The target was an MmcQ/YjbR family DNA-binding protein from unclassified Acidobacteriota.

Target sequence: MSPRNRVTFDTVREIGRQLPGVEAGTAYGSPMLRVNGRIFTGIAVNRQAEPDSLMVYVADFEQRDMLLEEDPDTYYVKPHYERAPVVLVRLSRVTREALEDLVRGAHRIVSRMPPARGRARKPAARRPRSLGRGSTRRP

Starting nanobody, numbered sequentially along the chain: DVQLQASGGGSVQAGGSLRLSCVASQNIDDFVYMGWYRQVPGSQRERVALILGSRTYYAGSVEGRFTISRDNAKNSIYLQMNNLKPEDSAVYYCRAVDPGDYWGQGTQVTVSS

Predicted complex (target, then binder):
Amino acid sequence: MSPRNRVTFDTVREIGRQLPGVEAGTAYGSPMLRVNGRIFTGIAVNRQAEPDSLMVYVADFEQRDMLLEEDPDTYYVKPHYERAPVVLVRLSRVTREALEDLVRGAHRIVSRMPPARGRARKPAARRPRSLGRGSTRRP
Amino acid sequence: DVQLQASGGGSVQAGGSLRLSCVASQNIDDFVYMGWYRQVPGSQRERVALILGSRTYYAGSVEGRFTISRDNAKNSIYLQMNNLKPEDSAVYYCRAVDPGDYWGQGTQVTVSS
Repeated sequence: MSPRNRVTFDTVREIGRQLPGVEAGTAYGSPMLRVNGRIFTGIAVNRQAEPDSLMVYVADFEQRDMLLEEDPDTYYVKPHYERAPVVLVRLSRVTREALEDLVRGAHRIVSRMPPARGRARKPAARRPRSLGRGSTRRP
Repeated sequence: DVQLQASGGGSVQAGGSLRLSCVASQNIDDFVYMGWYRQVPGSQRERVALILGSRTYYAGSVEGRFTISRDNAKNSIYLQMNNLKPEDSAVYYCRAVDPGDYWGQGTQVTVSS
């Protein structure tokens, strides 16, 4: 039984210990979890994120929009994060049950990322048709 | 590939109930989320209910009347629809995301006043 219902990154680690292949560590001095060498969740480090925010991969932008719509006091996004299917989670607001669902989901998403064959392009669900400049960004 | 088979639609009087079922061709624990959507001809498909882990989410128009549920042993999700209204008439589709995006064939729900 969690004392005082505190959700912290230790809560995230506890959930992660129950999932296959998870390694806890740090990135840029902030705690995070990896599966297959890839980060799937961690304390957000970009200055746009509020303190004590968790970055969590979501399956798609619809899932993100649903979370933002259903509980904007808990879930948010900032420009730095907008182009990736991630959501920021206020750990002071999220329930343990919701957190568990999100961490398990992010683990599934990252675990199933297709392996790159050389530098194969990932099939994107939908590439936004931006009015960006022209071509040719070099990889 | 993932296949989803939706069933349970039909015709019912306003105030009645129906239960939709969606059977997946694989273990539904492998999906990030599943859900039900509906579409009236000429309109965009709209979200009705989602299930993600132990959490459920509902469109405001159906909250309190519809319940989404899951039976992992049968690789199925359900939508229990109570107190049906004519505006609930639509083709209902089930969806699963893993993050691949899979849709079932629709099942028609018709609610007459």

All structures and binding effects described here were predicted by computation, and none was measured experimentally.

## CDR3 position 98

D98F produced a predicted gain. The binder's aspartate had formed a salt bridge with target R112, whereas the phenylalanine lay against target A59, I109 and R112. Covering this partly nonpolar patch was apparently worth more than the charge pair. The variant became the parent sequence.

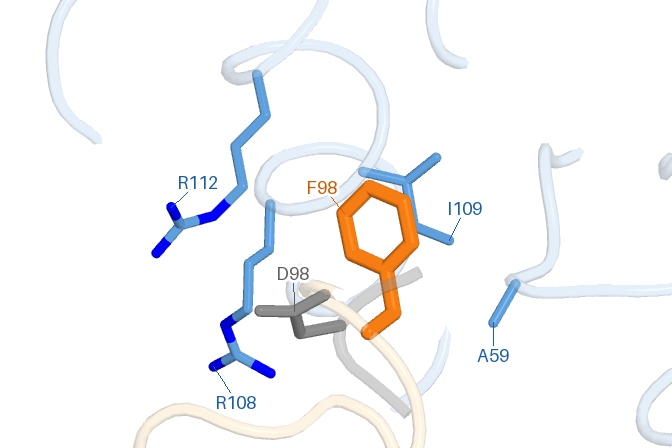
D98F beside target A59, R108, I109 and R112, with the old side chain gray, the new one orange and target residues blue. Here and below, any dashes link polar atoms that lie close in one sampled model; some don't hold up in repeat predictions, and the text doesn't count them.

## CDR2 positions 52 and 54

L52F/S54T was predicted to be advantageous. Binder L52 had touched target Q63 and D101, while F52 rested against D101 and L102, plausibly finding a better hydrophobic partner in the leucine. Binder T54 kept the serine's backbone and side-chain hydrogen bonds to target D101. Neither change could be credited alone, and both were carried forward.

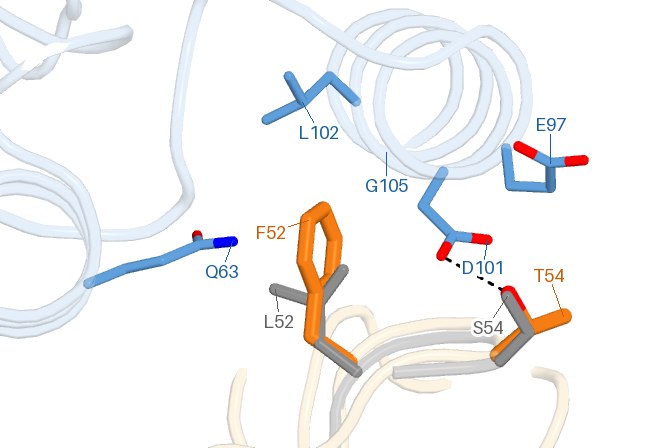
L52F/S54T with target Q63, E97, D101, L102 and G105.

## CDR2 position 55

R55L left predicted binding essentially unchanged. Leucine preserved the contact with target A98 but not the backbone hydrogen bond to target D101. Elsewhere, binder Y57 lost touch with target L67, and binder R95 lost its salt bridge to target D60. The positive charge at position 55 seemed dispensable, but the parent sequence was retained.

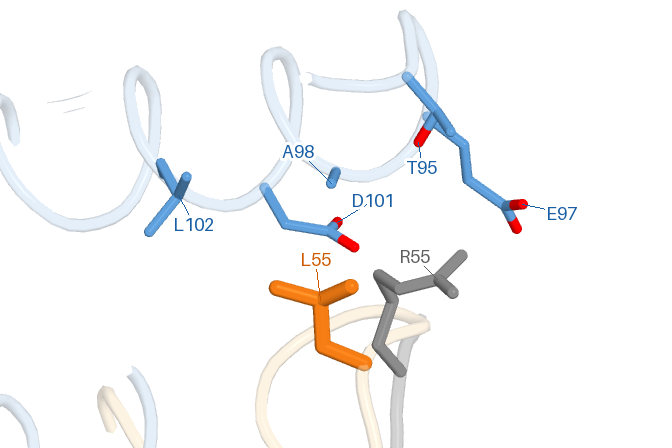
R55L with target T95, E97, A98, D101 and L102.

## CDR1 position 33

Y33F caused a large predicted loss and was discarded. The binder's ring still met target A59, D60 and Q63, but without a hydroxyl it could not hydrogen-bond to D60. A backbone hydrogen bond to target R108 also shifted from binder F31 to D30. Leaving the D60 carboxylate beside a nonpolar ring, without its donor, was the likely cost.

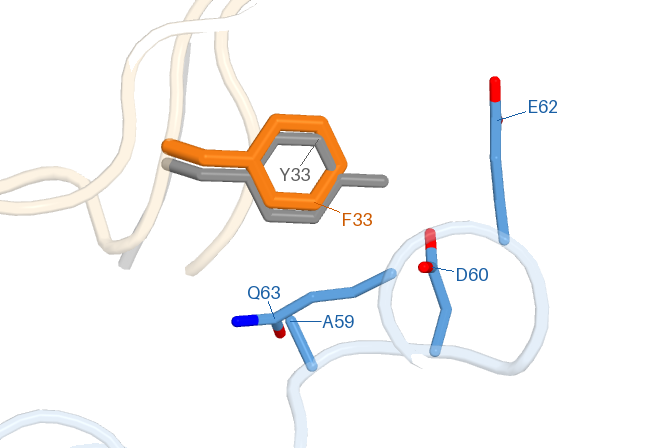
Y33F with target A59, D60, E62 and Q63.

## CDR2 position 50

A predicted gain followed L50T, which was incorporated into the parent sequence. Both the binder's leucine and the threonine replacing it sat against target M66. A smaller, more polar side chain may have fitted there more comfortably, but the contacts did not explain the improvement.

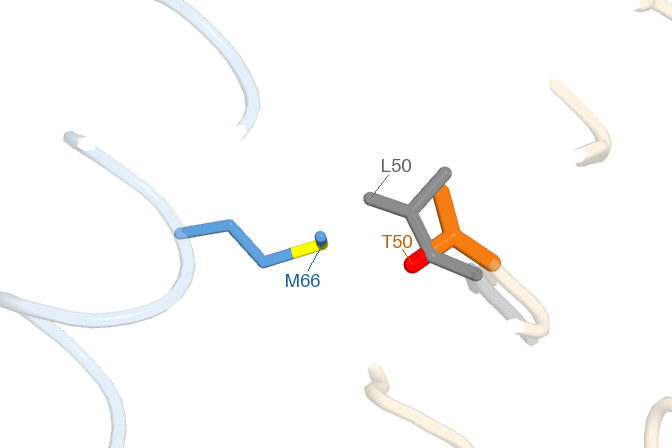
L50T next to target M66.

## Position 33 in the T50 background

Y33F, made in the updated parent sequence, was predicted to be severely damaging. The hydrogen bond to target D60 disappeared again, and this time the ring also lost contact with target A59 and D60, keeping only Q63. The repeated result suggested that the hydroxyl helped to anchor binder Y33, which was retained.

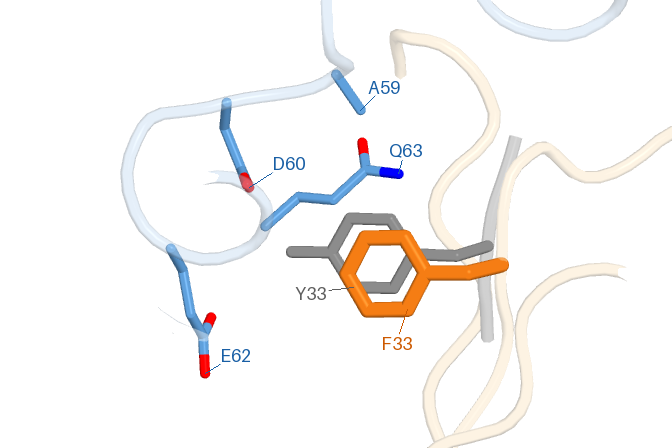
Y33F in the T50 background, with target A59, D60, E62 and Q63.

## CDR3 position 97

V97T gave a predicted loss and was not adopted. The binder's valine had only grazed target A59 and D60, and threonine made no consistent contact with the target. The neighbouring binder F98 also came away from target R112. Because the two side chains are similar in shape, added polarity may have unsettled this part of CDR3.

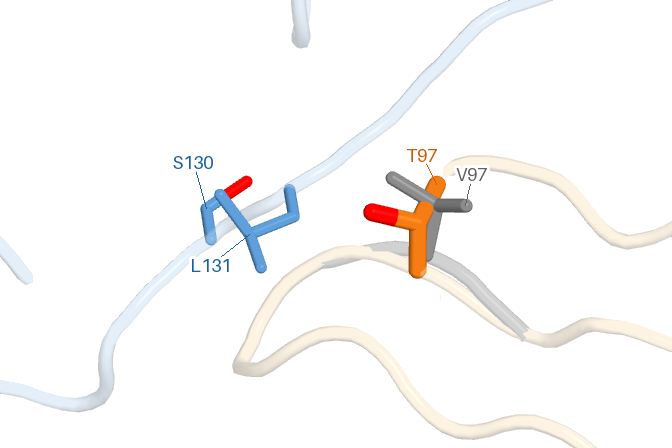
V97T with target S130 and L131, the old binder being superimposed on the new pose.

## CDR2 position 54

T54A was predicted to be tolerated, with no real gain or loss. Alanine gave up the side-chain hydrogen bond to target D101 while keeping the one made through the backbone. The binder's hydroxyl therefore appeared to contribute little here. T54 remained in the parent sequence.

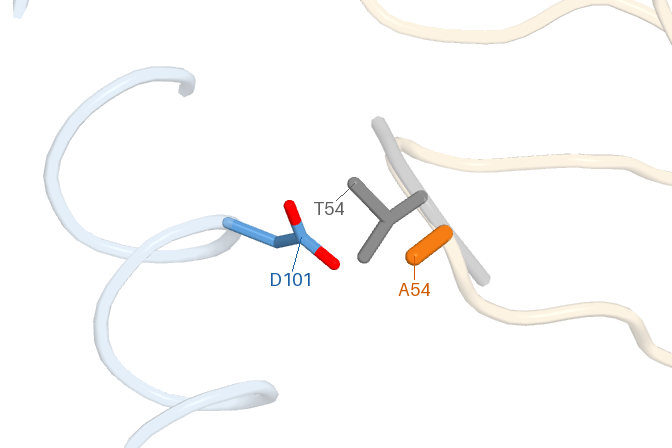
T54A next to target D101.

## CDR2 position 53

G53N was predicted to be damaging and was set aside. Where glycine had made only marginal contact with target D101, asparagine pressed against it and formed a hydrogen bond. However, binder D29 lost its backbone hydrogen bond to target R108, while binder D30 gained one to target R112. A side chain here may have strained the loop or nudged the binder, outweighing the new local interaction.

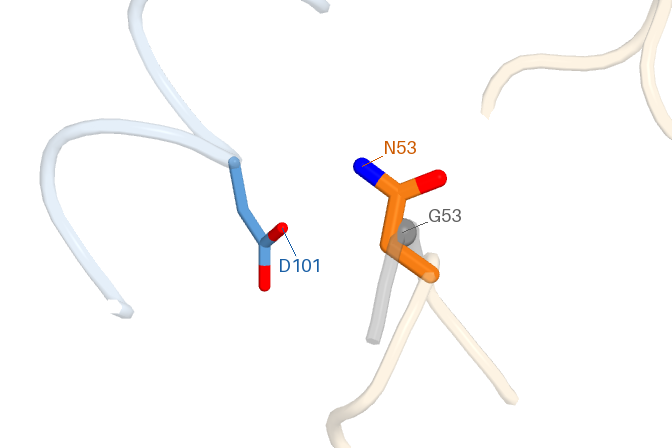
G53N next to target D101.

## CDR2 position 57

Y57F had no appreciable effect on predicted binding, and the parent sequence stayed as it was. Either ring lay across target M66, L67 and E70. Unlike binder Y33, this tyrosine had made no hydrogen bond to the target, which probably explained why its hydroxyl could be spared.

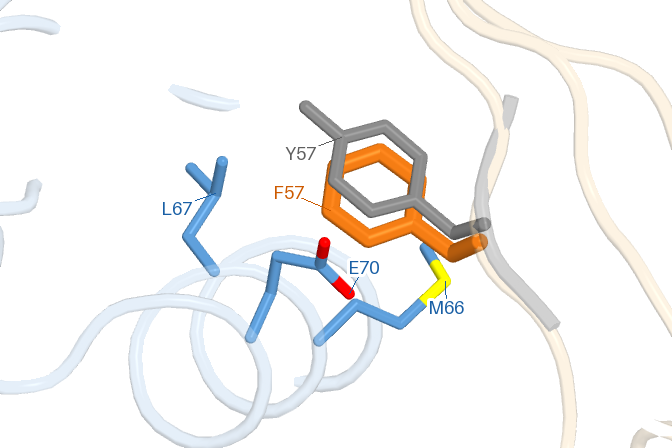
Y57F with target M66, L67 and E70.

## Leucine at position 97

V97L brought a large predicted loss. Leucine made fuller contact with target A59 and D60 than valine had, and binder F52 gained contact with target Q63. However, binder V32 and Y33 both lost contact with target A59, and Y33 lost its hydrogen bond to target D60. The longer side chain seemed to crowd CDR1 out of place, and valine was kept.

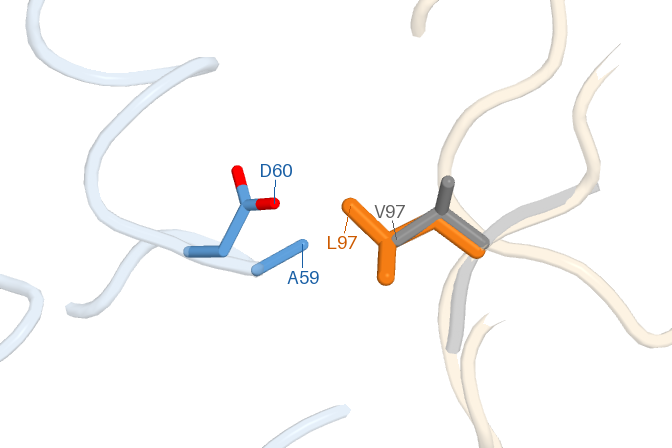
V97L with target A59 and D60.

## CDR2 positions 53 and 57

G53D/Y57F resulted in a predicted loss and was not carried forward. Binder D53 formed a salt bridge with target R104 but also brought its negative charge against target D101, which glycine had scarcely reached. As with G53N, the backbone hydrogen bond from binder D29 to target R108 disappeared. Binder F57 still covered target M66, L67 and E70, and because Y57F alone had been tolerated, G53D was the probable cause.

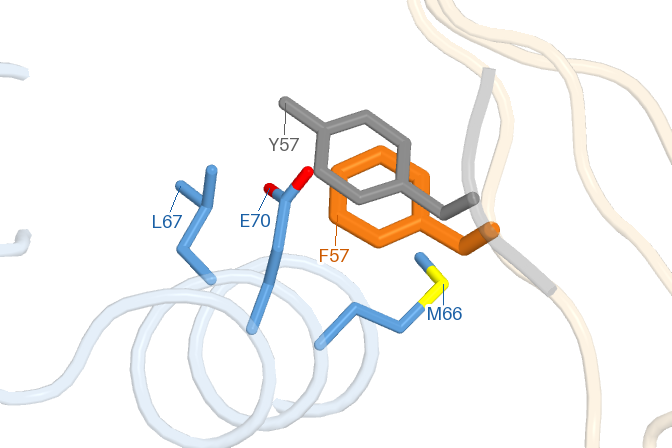
Y57F in the G53D/Y57F variant, with target M66, L67 and E70.

## Positions 55 and 95

R55P/R95N was predicted to be highly damaging and was rejected. The binder adopted a different pose, in which P55 had no lasting target contact in place of the arginine's contact with A98. Binder N95 merely brushed target R83, whereas R95 had formed a salt bridge with target E62. Proline's backbone constraint, the lost charge pair or both could have been responsible.

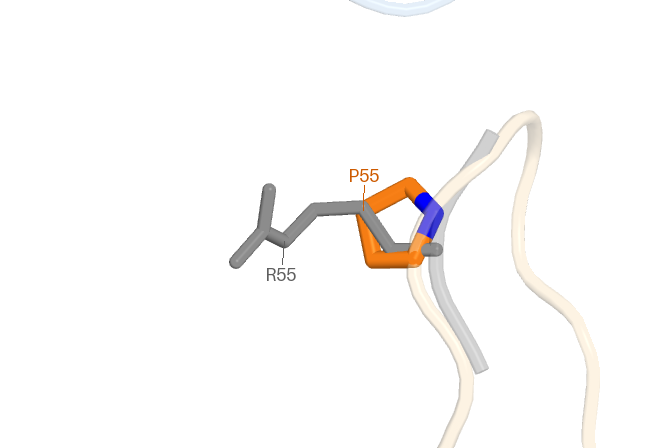
R55P, with the old binder superimposed on the new pose and no target residue near enough to draw.

## Positions 33 and 97

Y33H/V97K led to a large predicted loss and was dropped. Binder H33 still hydrogen-bonded to target D60 and touched A59 and Q63, while binder K97 replaced valine's glancing contact with salt bridges to target D60 and E62. CDR1 rearranged, however. Binder V32 left target A59 and I109, F31 met target R104 and G105, and D29 traded its backbone hydrogen bond to target R108 for a salt bridge. The new charge pairs apparently could not offset this disruption, which could not be assigned to either change alone.

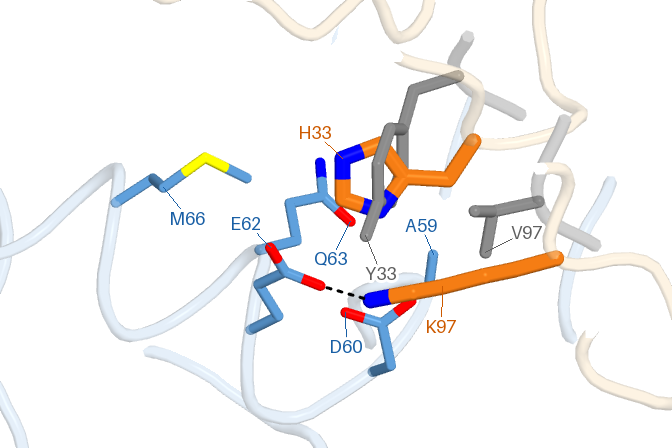
Y33H/V97K with target A59, D60, E62, Q63 and M66.

## CDR1 position 31

For F31L, the predicted loss was large, and the parent sequence was kept. The phenylalanine had only skimmed target R108, and leucine made no persistent target contact. Yet binder D29 lost its backbone hydrogen bond to R108, and binder V32 lost contact with target A59 and I109, although binder R47 settled against target E62. The ring probably supported the shape of CDR1, positioning its neighbours.

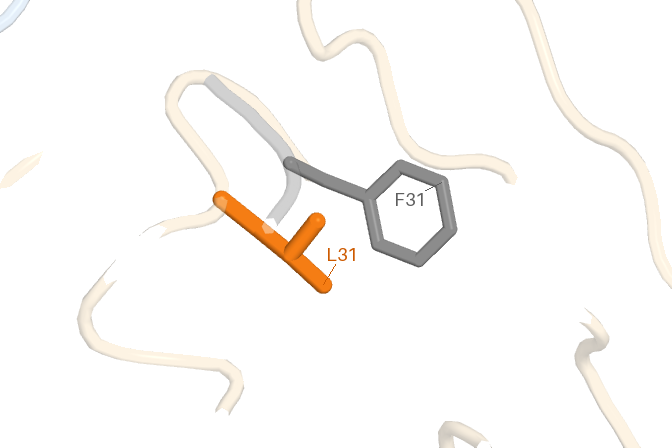
F31L, with no target residue near enough to draw.

## Lysine at position 33

Y33K was predicted to be damaging and was not retained. Lysine formed salt bridges with target D60 and E62 but lacked the ring's contacts with A59 and Q63. Binder R47 lost its own salt bridge to target E62, and binder F98 left target A59, while F52 gained contacts with target Q63 and G105. Together with Y33F, this suggested that the site favored both a ring and a polar partner for D60.

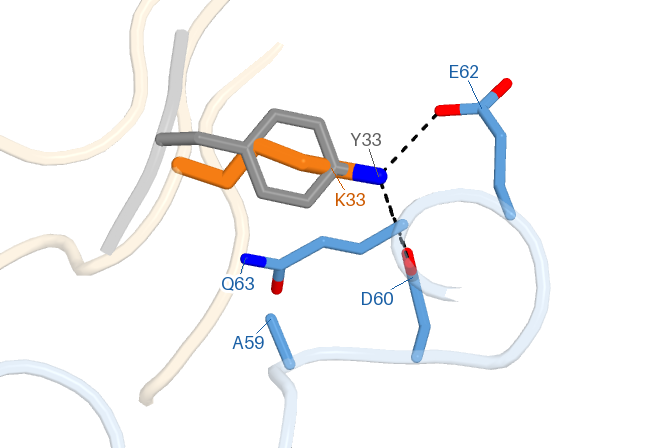
Y33K with target A59, D60, E62 and Q63.

## CDR1 positions 29 and 32

D29S/V32D produced a large predicted loss and was discarded. Binder S29 kept only a faint contact with target R108 instead of the backbone hydrogen bond. Binder D32 formed a salt bridge with R108, abandoning valine's contacts with target A59 and I109, and binder D30 gained a backbone hydrogen bond to target R112. Uncovering the nonpolar patch was plausibly costly, although the changes were not tested separately.

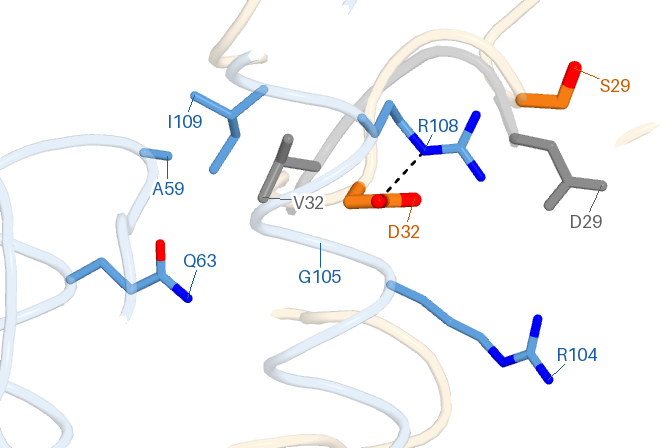
D29S/V32D with target A59, Q63, R104, G105, R108 and I109.

## The final design and the target's preferences

The best design carried L50T/L52F/S54T/D98F. It showed a large predicted gain over the starting nanobody, and its interface was modelled with confidence.

Final sequence: DVQLQASGGGSVQAGGSLRLSCVASQNIDDFVYMGWYRQVPGSQRERVATIFGTRTYYAGSVEGRFTISRDNAKNSIYLQMNNLKPEDSAVYYCRAVFPGDYWGQGTQVTVSS

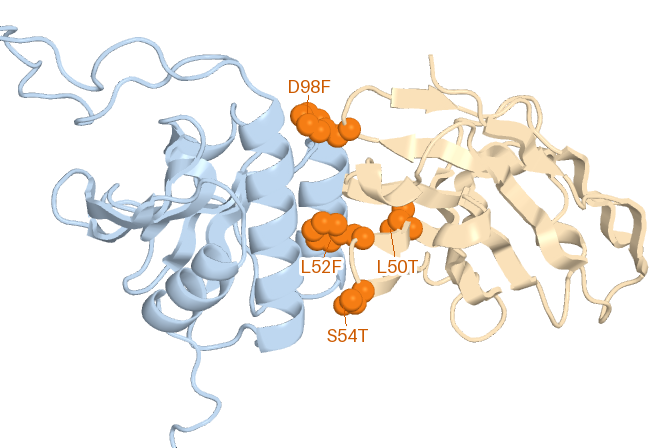
The final complex, with the target pale blue, the binder pale orange and side chains differing from the start shown as orange spheres.

The predictions favored nonpolar cover for target A59 and I109, supplied by binder V32 and F98. Beside this patch, the acidic target residues were best served by tyrosine at binder position 33, bonded to D60, with binder Y37, R47 and R95 engaging E62. Those last three belonged to the final interface but were never tested individually.

Along the target helices, the predictions favored threonine over leucine at binder position 50 against M66, and accepted either tyrosine or phenylalanine at 57. Binder F52 suited target L102, although it was introduced only alongside T54. Positions 54 and 55 accepted alanine and leucine, respectively.

Binder F31, G53 and V97 were best left alone despite their slight target contact, probably because they maintained loop geometry. The predictions argued against removing the Y33 hydroxyl, adding a side chain at 53, and making position 97 larger or more polar. They also disfavored new hydrogen bonds or salt bridges gained at the expense of the CDR1 contacts with target A59, R108 and I109.